The starting design is a 120-residue nanobody (VHH) directed at an archaeal 2-polyprenyl-6-hydroxyphenol methylase, or possibly one domain of it. All structures and effects on binding described here are computed estimates, not measurements.

Target sequence: MAEKIIDYKKPYYKGFFGQHPTEKLIIENVRQGPVLDVGCGLGRLLFVLKDKFEVEGFDPSKYAIRIAKKKGINVKVSTIKTFNPRRKYKTILMTGVIAHIYNLKKDFKKVISWLDDDGEIILTIPNASSPFIKRHETHIYFPKFFEFRKFIKENNLKIKKCVGAGRLKYLPYLAQHTFYILKKKKD

Starting nanobody: QVQLQESGGGLVQAGGSLRLSCAASGSTNILIFMGWYRQAPGKEREQVAGILSDGTIIYADSVKGRFTISRDNDTVYLQMNSLKPEDTAVYYCAALYQYPNDPGGVDLYWGQGTQVTVSS

The predicted pose of the binder on its target:
């Protein structure tokens, strides 16, 4: 039970087949490959990114991976616990994923171990500090804004960028979802 | 229409102080946030300080201990002490209004900006 398996057939997830407002923000900020998409779902981000970068992804959902493979995307059925790459990545995406991880403390450290020393993690997370968000049943980890920033610091990462992932770009504290670009700290 | 009028900018020597003020007017919606942002040439706009209607205060790490935000009704103030040349920027007031009939309906409004220049 390392990660919550998303049922992409449920109505809540049907928007993942179309353009999501945050997808443009994510794609615009990917600068380097190889790119790993942790919890890649149906492969929408990787499908766009594969034209510019070497891409790879995994998701625990057999259904989602079957769909993504039909699109010709380099993906596999896996969890953070079972994924064992022999390489490092310049960009790791964890968009819409981190709130669904049961053992986040351990699993996040494993993801960081896959990051190249000068690489970046790009992630989005629902924000419990926002008065405008409703907690979804799949949200296992639902931190307040400063709780998550403390978690980032505890993992020896620095914030390169933090914005609201929608209407409140300049006020991430209140945004329903926050967008981050993270890098490893240098001593 | 919403109007945000900043004042209090200017030229000051390093180590000096300035006080910015911003008066918000022109809306019957609910004012839930006021704050200060700044933008130096060639850089992205960044949050400096903010205050929520529930009294929560937010500061950027770079200004903690030197800047103090306060609010009186629909006017927000930023006391800036121990100013440094890197504080040089255009400072923008921002206000967030919430529609009374749509709790998820919010708009963020910006002032015209006031120049702060800190000379060495």
């Amino acid at each position: 039970m390392a990660e919550k398996i998303i049922d992409y057939k449920k109505p809540y997830y049907k928007g993942f087949f179309g353009q999501h407002p945050t997808e443009k923000l994510i794609i615009e900020n990917v600068r380097q490959g190889p790119v790993l998409d942790v919890g890649c779902g149906l492969g929408r981000l990787l499908f766009v990114l594969k034209d510019k970068f070497e891409v790879e992804g995994f998701d625990p959902s057999k259904y989602a991976i079957r769909i993504a493979k039909k699109k010709g995307i380099n993906v596999k059925v896996s969890t953070i616990k079972t994924f064992n790459p022999r390489r490092k990545y310049k960009t790791i995406l964890m968009t819409g994923v981190i709130a669904h991880i049961y053992n986040l403390k351990k699993d996040f450290k494993k993801v960081i171990s896959w990051l190249d020393d000068d690489g970046e993690i790009i992630l989005t997370i629902p924000n419990a500090s926002s008065p405008f968000i409703k907690r979804h049943e799949t949200h296992i980890y639902f931190p307040k804004f400063f709780e998550f920033r403390k978690f980032i610091k505890e993992n020896n990462l620095k914030i390169k960028k933090c914005v609201g992932a929608g209407r409140l770009k300049y006020l991430p504290y209140l945004a329903q979802h926050t967008f981050y670009i993270l890098k490893k700290k240098k001593d | 229409q919403v109007q945000l009028q900043e004042s209090g900018g200017g030229l000051v020597q390093a180590g000096g102080s300035l006080r910015l003020s911003c008066a918000a007017s022109g809306s019957t919606n609910i004012l839930i946030f006021m704050g200060w942002y700044r933008q130096a040439p060639g850089k992205e706009r960044e949050q400096v300080a903010g205050i929520l209607s529930d009294g929560t205060i937010i500061y950027a790490d770079s200004v903690k201990g030197r800047f103090t935000i306060s609010r009186d009704n629909d006017t927000v103030y930023l006391q800036m002490n121990s100013l440094k040349p890197e504080d040089t920027a255009v400072y923008y007031c921002a206000a967030l209004y919430q529609y009374p009939n749509d709790p998820g309906g919010v708009d963020l409004y910006w002032g015209q900006g006031t120049q702060v220049t800190v000379s060495s």

Residues are numbered sequentially along each chain, not by an antibody scheme. The nanobody sits on a largely hydrophobic patch made mostly of loops. In CDR1, its Ile32 rests on target Phe132 and its Phe33 on target Leu171. CDR2 residues Leu52, Thr56 and Ile58 gather around target Tyr173 in a helix, with Leu52 also reaching target Leu174.

In CDR3, Leu96 meets target Leu171, Val106 lies against target Phe132 and Leu168, and Asp107 forms a salt bridge with target Arg167. Framework residues Tyr37, Arg45 and Trp110 surround target Tyr170. This design is the first lead, and each trial modifies whichever design is the current lead.

## Trial 1: Thr56Asn

With Thr56Asn in CDR2, predicted affinity decreases relative to the current lead. Threonine rests against target Tyr173, and the more polar asparagine may suit that ring less well. The variant cannot be placed reliably, so this remains a guess, and Thr56 stays.

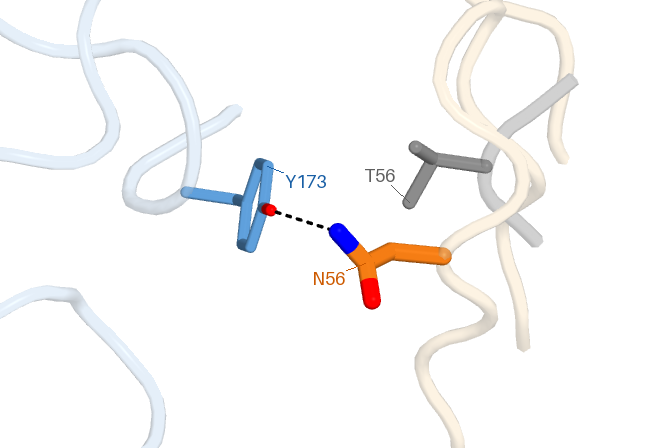
Thr56Asn beside target Tyr173, with the old side chain in gray, the new one in orange and the target in blue. These views use one predicted model apiece and draw its polar contacts as dashes; the description keeps to bonds found in a majority of the models.

## Trial 2: Gln98Arg

When Gln98Arg is introduced into CDR3, modelled binding is essentially unchanged. Both side chains only graze target Phe132, and the added charge finds no partner. Gln98 is retained.

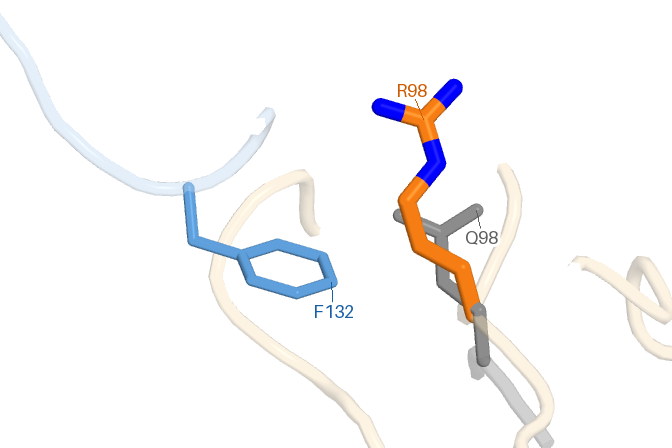
Gln98Arg near target Phe132.

## Trial 3: Leu108Val

The Leu108Val variant is predicted to bind less strongly. This CDR3 leucine only brushes target Tyr170, and the variant has no dependable binding geometry, so the contacts do not explain the loss. The replacement is dropped.

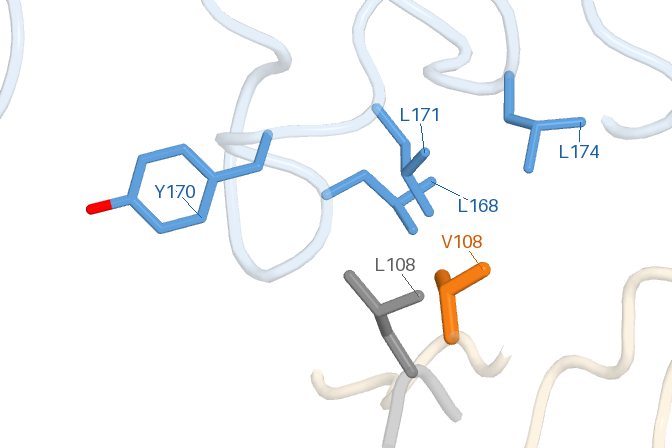
Leu108Val with target Leu168, Tyr170, Leu171 and Leu174.

## Trial 4: Leu108Ser

Given Leu108Ser, the variant is expected to fall short of the current lead. Again, no reliable complex emerges. Since both valine and serine do worse, leucine's hydrophobic reach may matter more than its light touch on target Tyr170 suggests. Leu108 stays.

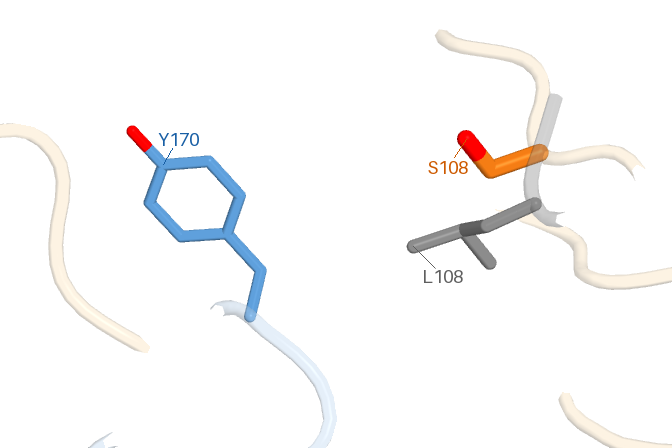
Leu108Ser near target Tyr170.

## Trial 5: Ile32Met

Ile32Met in CDR1 increases predicted affinity. Isoleucine contacts target Phe132, while methionine keeps that contact and also reaches target Pro131. Its longer, unbranched chain plausibly fits across both nonpolar rings. This variant becomes the current lead.

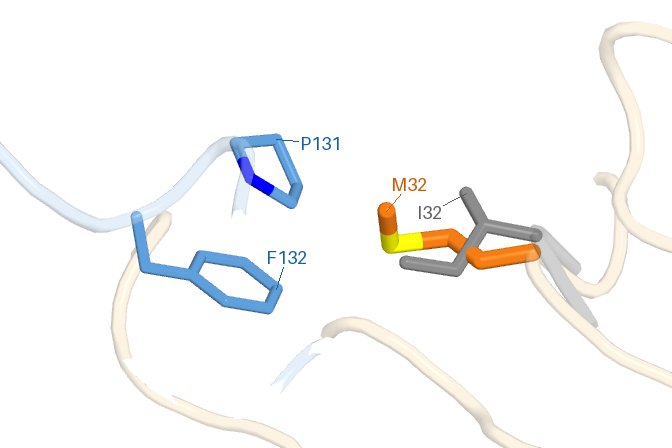
Ile32Met with target Pro131 and Phe132.

## Trial 6: Val106Trp

When Val106Trp enters CDR3, computed binding weakens. Tryptophan keeps valine's contacts with target Phe132 and Leu168 and leans on target Arg167, but binder Met32 loses its hold on Phe132. The large ring may be crowding out a useful neighbor, and the replacement is not kept.

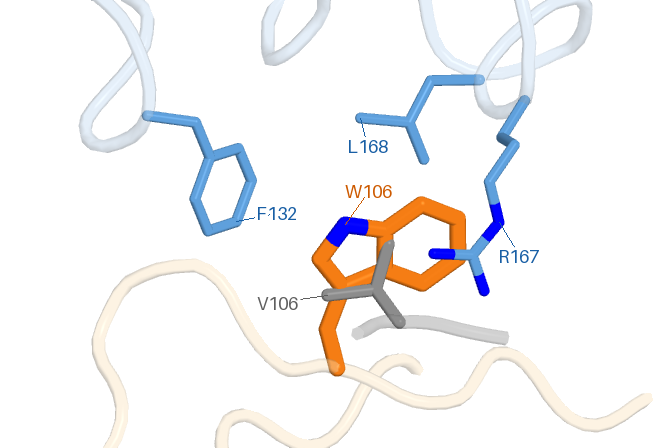
Val106Trp with target Phe132, Arg167 and Leu168.

## Trial 7: Gly104Tyr and Val106Pro

The variant with Gly104Tyr and Val106Pro is predicted to bind more strongly. Gly104 hardly meets target Arg167, whereas the Tyr104 backbone hydrogen-bonds to target Gln176. Pro106 keeps the contact with target Phe132 but gives up target Leu168, which binder Leu96 picks up.

Target Arg167 also gains a salt bridge with binder Asp102 and a hydrogen bond with the backbone of binder Gly105. CDR3 appears to settle into a better shape, although neither replacement can be credited alone. Both are carried forward.

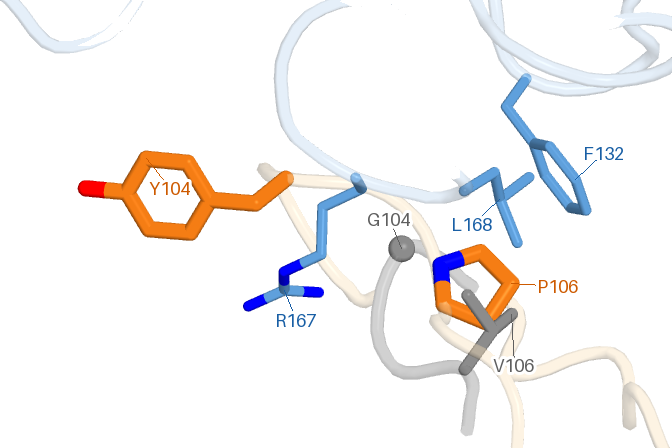
Gly104Tyr and Val106Pro with target Phe132, Arg167 and Leu168.

## Trial 8: Tyr104Gln and Pro106Met

Given Tyr104Gln and Pro106Met, binding is expected to fall below that of the current lead. The backbone hydrogen bond at position 104 moves from target Gln176 to Arg167. Met106 touches target Arg167 and Leu168 as well as Phe132, which binder Gln98 now also contacts.

However, Arg167 loses its links to binder Asp102 and Gly105 and its packing with binder Asp107. These losses may outweigh the new contacts, and the pair is discarded.

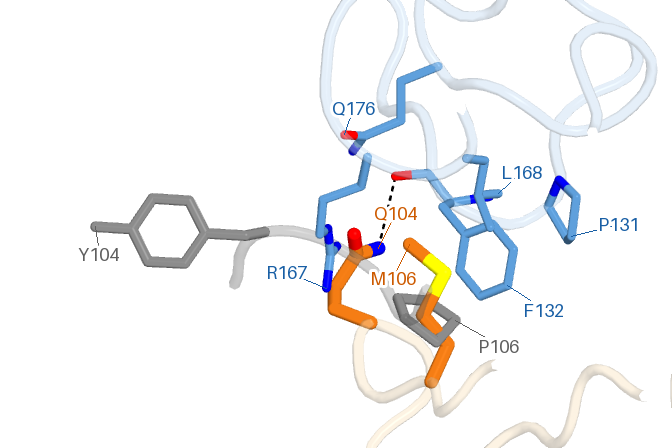
Tyr104Gln and Pro106Met with target Pro131, Phe132, Arg167, Leu168 and Gln176.

## Trial 9: Phe33Trp and Leu108Phe

With Phe33Trp and Leu108Phe, predicted affinity drops sharply. In the current lead, both original residues press against target Leu171, and Leu108 also lies against target Tyr170. Larger rings could overfill this space, but the variant has no trustworthy placement and the two effects cannot be separated. Neither replacement is kept.

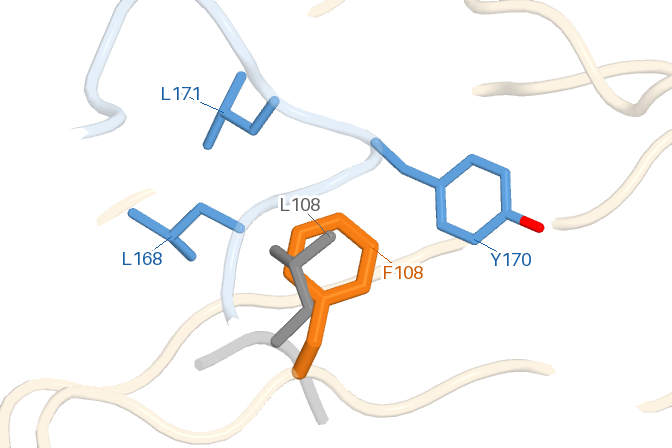
Leu108Phe with target Leu168, Tyr170 and Leu171.

## Trial 10: Pro106Trp

When Pro106Trp is introduced, modelled binding weakens. Tryptophan extends the packing from target Phe132 to Arg167 and Leu168, and its backbone hydrogen-bonds to Arg167. Meanwhile, the binder loses the Asp102 salt bridge and the backbone bonds of Tyr104 and Gly105. As in trial 6, the bulky ring seems to gain contacts at its neighbors' expense. Pro106 stays.

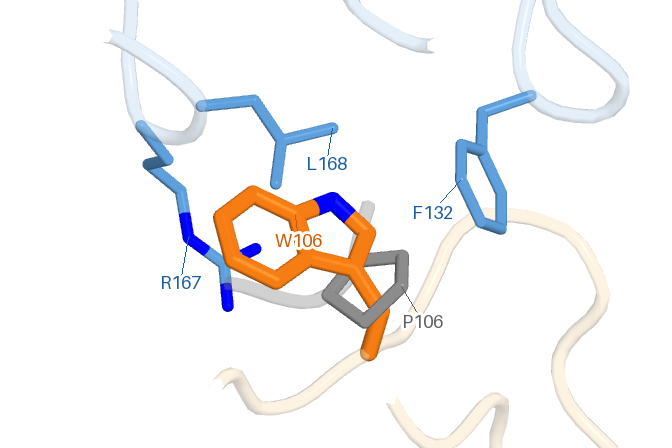
Pro106Trp with target Phe132, Arg167 and Leu168.

## Trial 11: Pro106Lys

The Pro106Lys variant is predicted to bind about as strongly as the current lead. Lysine leaves target Phe132 and only skims target Leu168, while the binder's Asp102 salt bridge and Tyr104 hydrogen bond disappear. The contacts do not explain why this costs so little. The current lead is unchanged.

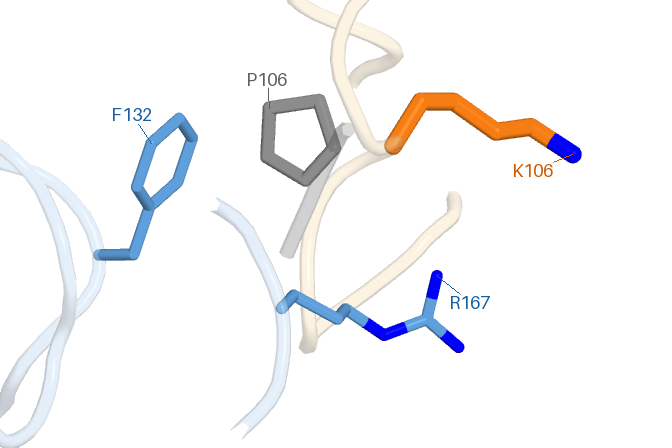
Pro106Lys with target Phe132 and Arg167.

## Trial 12: Met32Ile and Asp107Trp

Given Met32Ile and Asp107Trp, the variant is expected to trail the current lead. Ile32 gives up target Pro131. Trp107 still lies against target Arg167 but lacks aspartate's packing and hydrogen bond with target Leu168. Binder Tyr104 trades its bond to target Gln176 for contact with Arg167.

Reversing trial 5 probably contributes, so the effect of tryptophan alone is unknown. Both replacements are dropped.

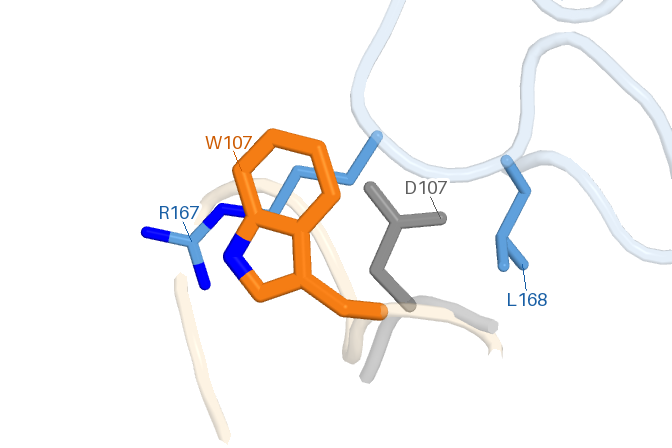
Asp107Trp with target Arg167 and Leu168.

## Trial 13: Asp107Glu

With Asp107Glu, predicted affinity roughly matches that of the current lead. Glutamate forms a salt bridge with target Arg167 but lets go of target Leu168, which binder Pro106 now touches. Binder Tyr104 also loses its bond to target Gln176. Gains and losses appear to cancel, and Asp107 remains.

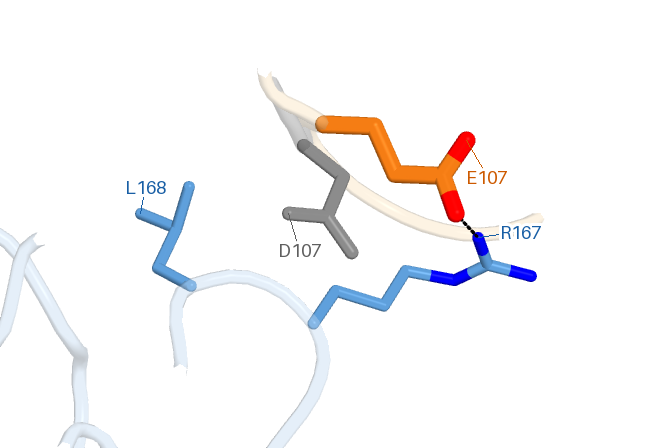
Asp107Glu with target Arg167 and Leu168.

## Trial 14: Gly105Glu

When Gly105Glu is introduced into CDR3, computed binding improves. Glycine offers only a backbone hydrogen bond to target Arg167. Glutamate nestles against target Arg167, Leu168 and Gln176 and hydrogen-bonds to their backbones, probably because its carboxylate suits exposed backbone NH groups.

Binder Asp107 exchanges its bond to Leu168 for a salt bridge with Arg167, while the binder's Asp102 bridge and Tyr104 bond are lost. The variant becomes the current lead.

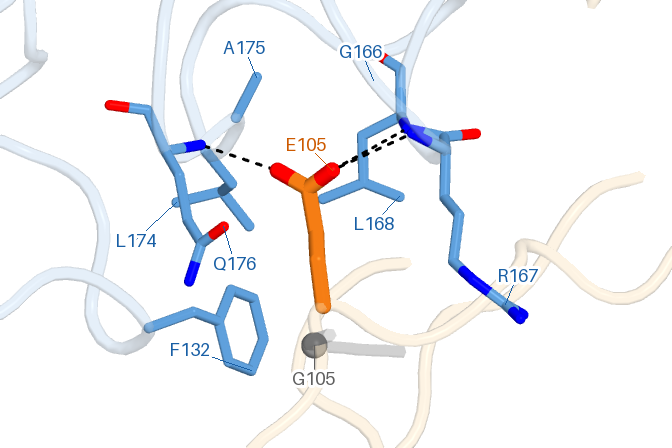
Gly105Glu among target residues including Arg167, Leu168 and Gln176.

## Trial 15: Phe33Tyr and Leu52Phe

The variant with Phe33Tyr and Leu52Phe is predicted to bind about as well as the current lead. Tyr33 rests on target Leu171 as phenylalanine does. Phe52 keeps leucine's contacts with target Tyr173 and Leu174 and adds Leu171. The extra contact brings no evident benefit in this pair, so neither replacement is adopted.

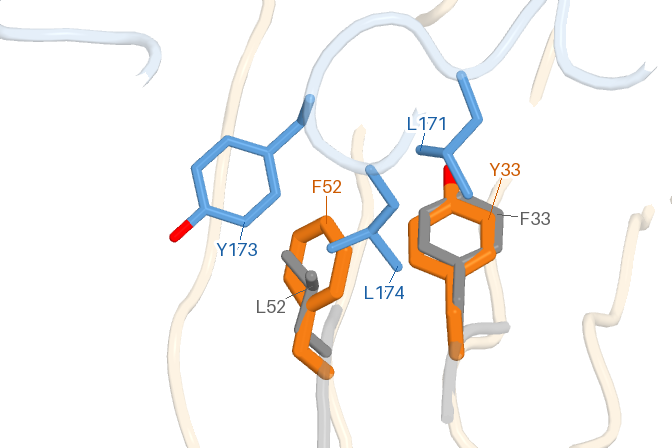
Phe33Tyr and Leu52Phe with target Leu171, Tyr173 and Leu174.

## Trial 16: Pro106Gly

Given Pro106Gly, the variant is expected to fall far short of the current lead. Proline sits against target Phe132, whereas the glycine variant cannot be positioned with confidence. Lysine gives up that contact at little cost in an earlier lead, so excess loop flexibility may be the better explanation. Pro106 is kept.

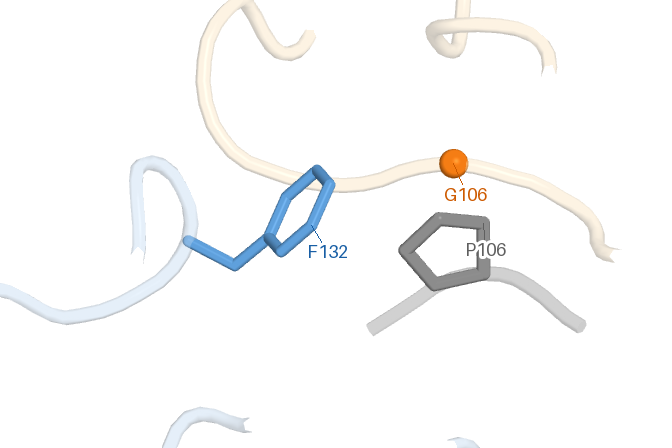
Pro106Gly near target Phe132, with the variant overlaid on the earlier design's pose.

## Trial 17: Glu105Arg

Glu105Arg decreases predicted affinity. Arginine loses glutamate's bonds to the backbone of target Arg167, Leu168 and Gln176, and makes only glancing contact with Arg167. A positively charged hydrogen-bond donor probably suits this site poorly, even though binder Pro106 gains contact with target Leu168. Glu105 stays.

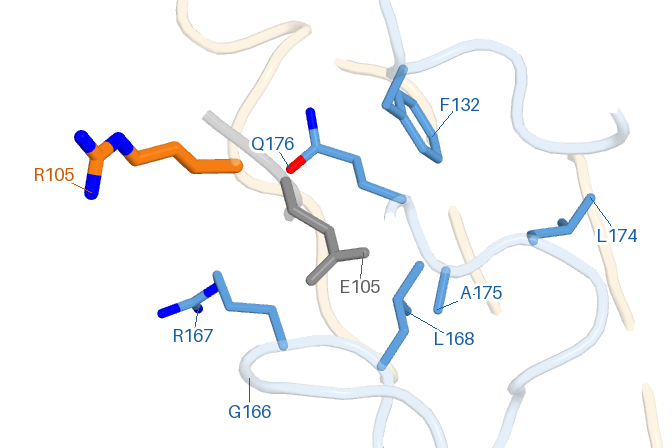
Glu105Arg among target residues including Arg167, Leu168 and Gln176.

## The resulting design

The best design is the lead from trial 14, carrying Ile32Met, Gly104Tyr, Gly105Glu and Val106Pro. Its predicted binding is far better than that of the starting design, and its interface is modelled with moderate confidence.

Final nanobody: QVQLQESGGGLVQAGGSLRLSCAASGSTNILMFMGWYRQAPGKEREQVAGILSDGTIIYADSVKGRFTISRDNDTVYLQMNSLKPEDTAVYYCAALYQYPNDPYEPDLYWGQGTQVTVSS

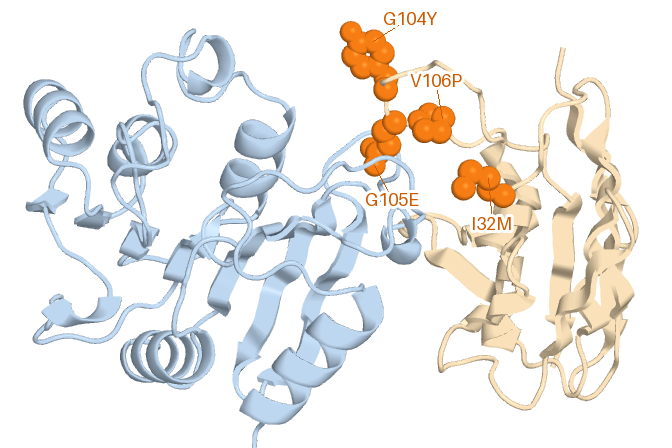
The final complex, with the target in pale blue, the binder in pale orange and the side chains that differ from the start as orange spheres.

## What this target wants

The predictions favor hydrophobic coverage beside an acidic anchor. The anchor is binder Glu105, which bonds to the backbone of target Arg167, Leu168 and Gln176. An acid at binder position 107 supports it by pairing with Arg167, and aspartate and glutamate perform alike where compared.

For coverage, the predictions favor methionine at binder position 32 over target Pro131 and Phe132, and leucine at 108 against target Tyr170 and Leu171. Proline at 106, introduced together with Tyr104, also meets Phe132. The design retains an aromatic ring at 33, hydrophobic side chains at 52 and 58 on the target helix, and the untested framework contacts around Tyr170.

The predictions argue against tryptophan or glycine at binder position 106, arginine at 105, valine or serine at 108, asparagine at 56, and Trp33 combined with Phe108. Extra contacts from a larger side chain should always be weighed against what its neighbors lose.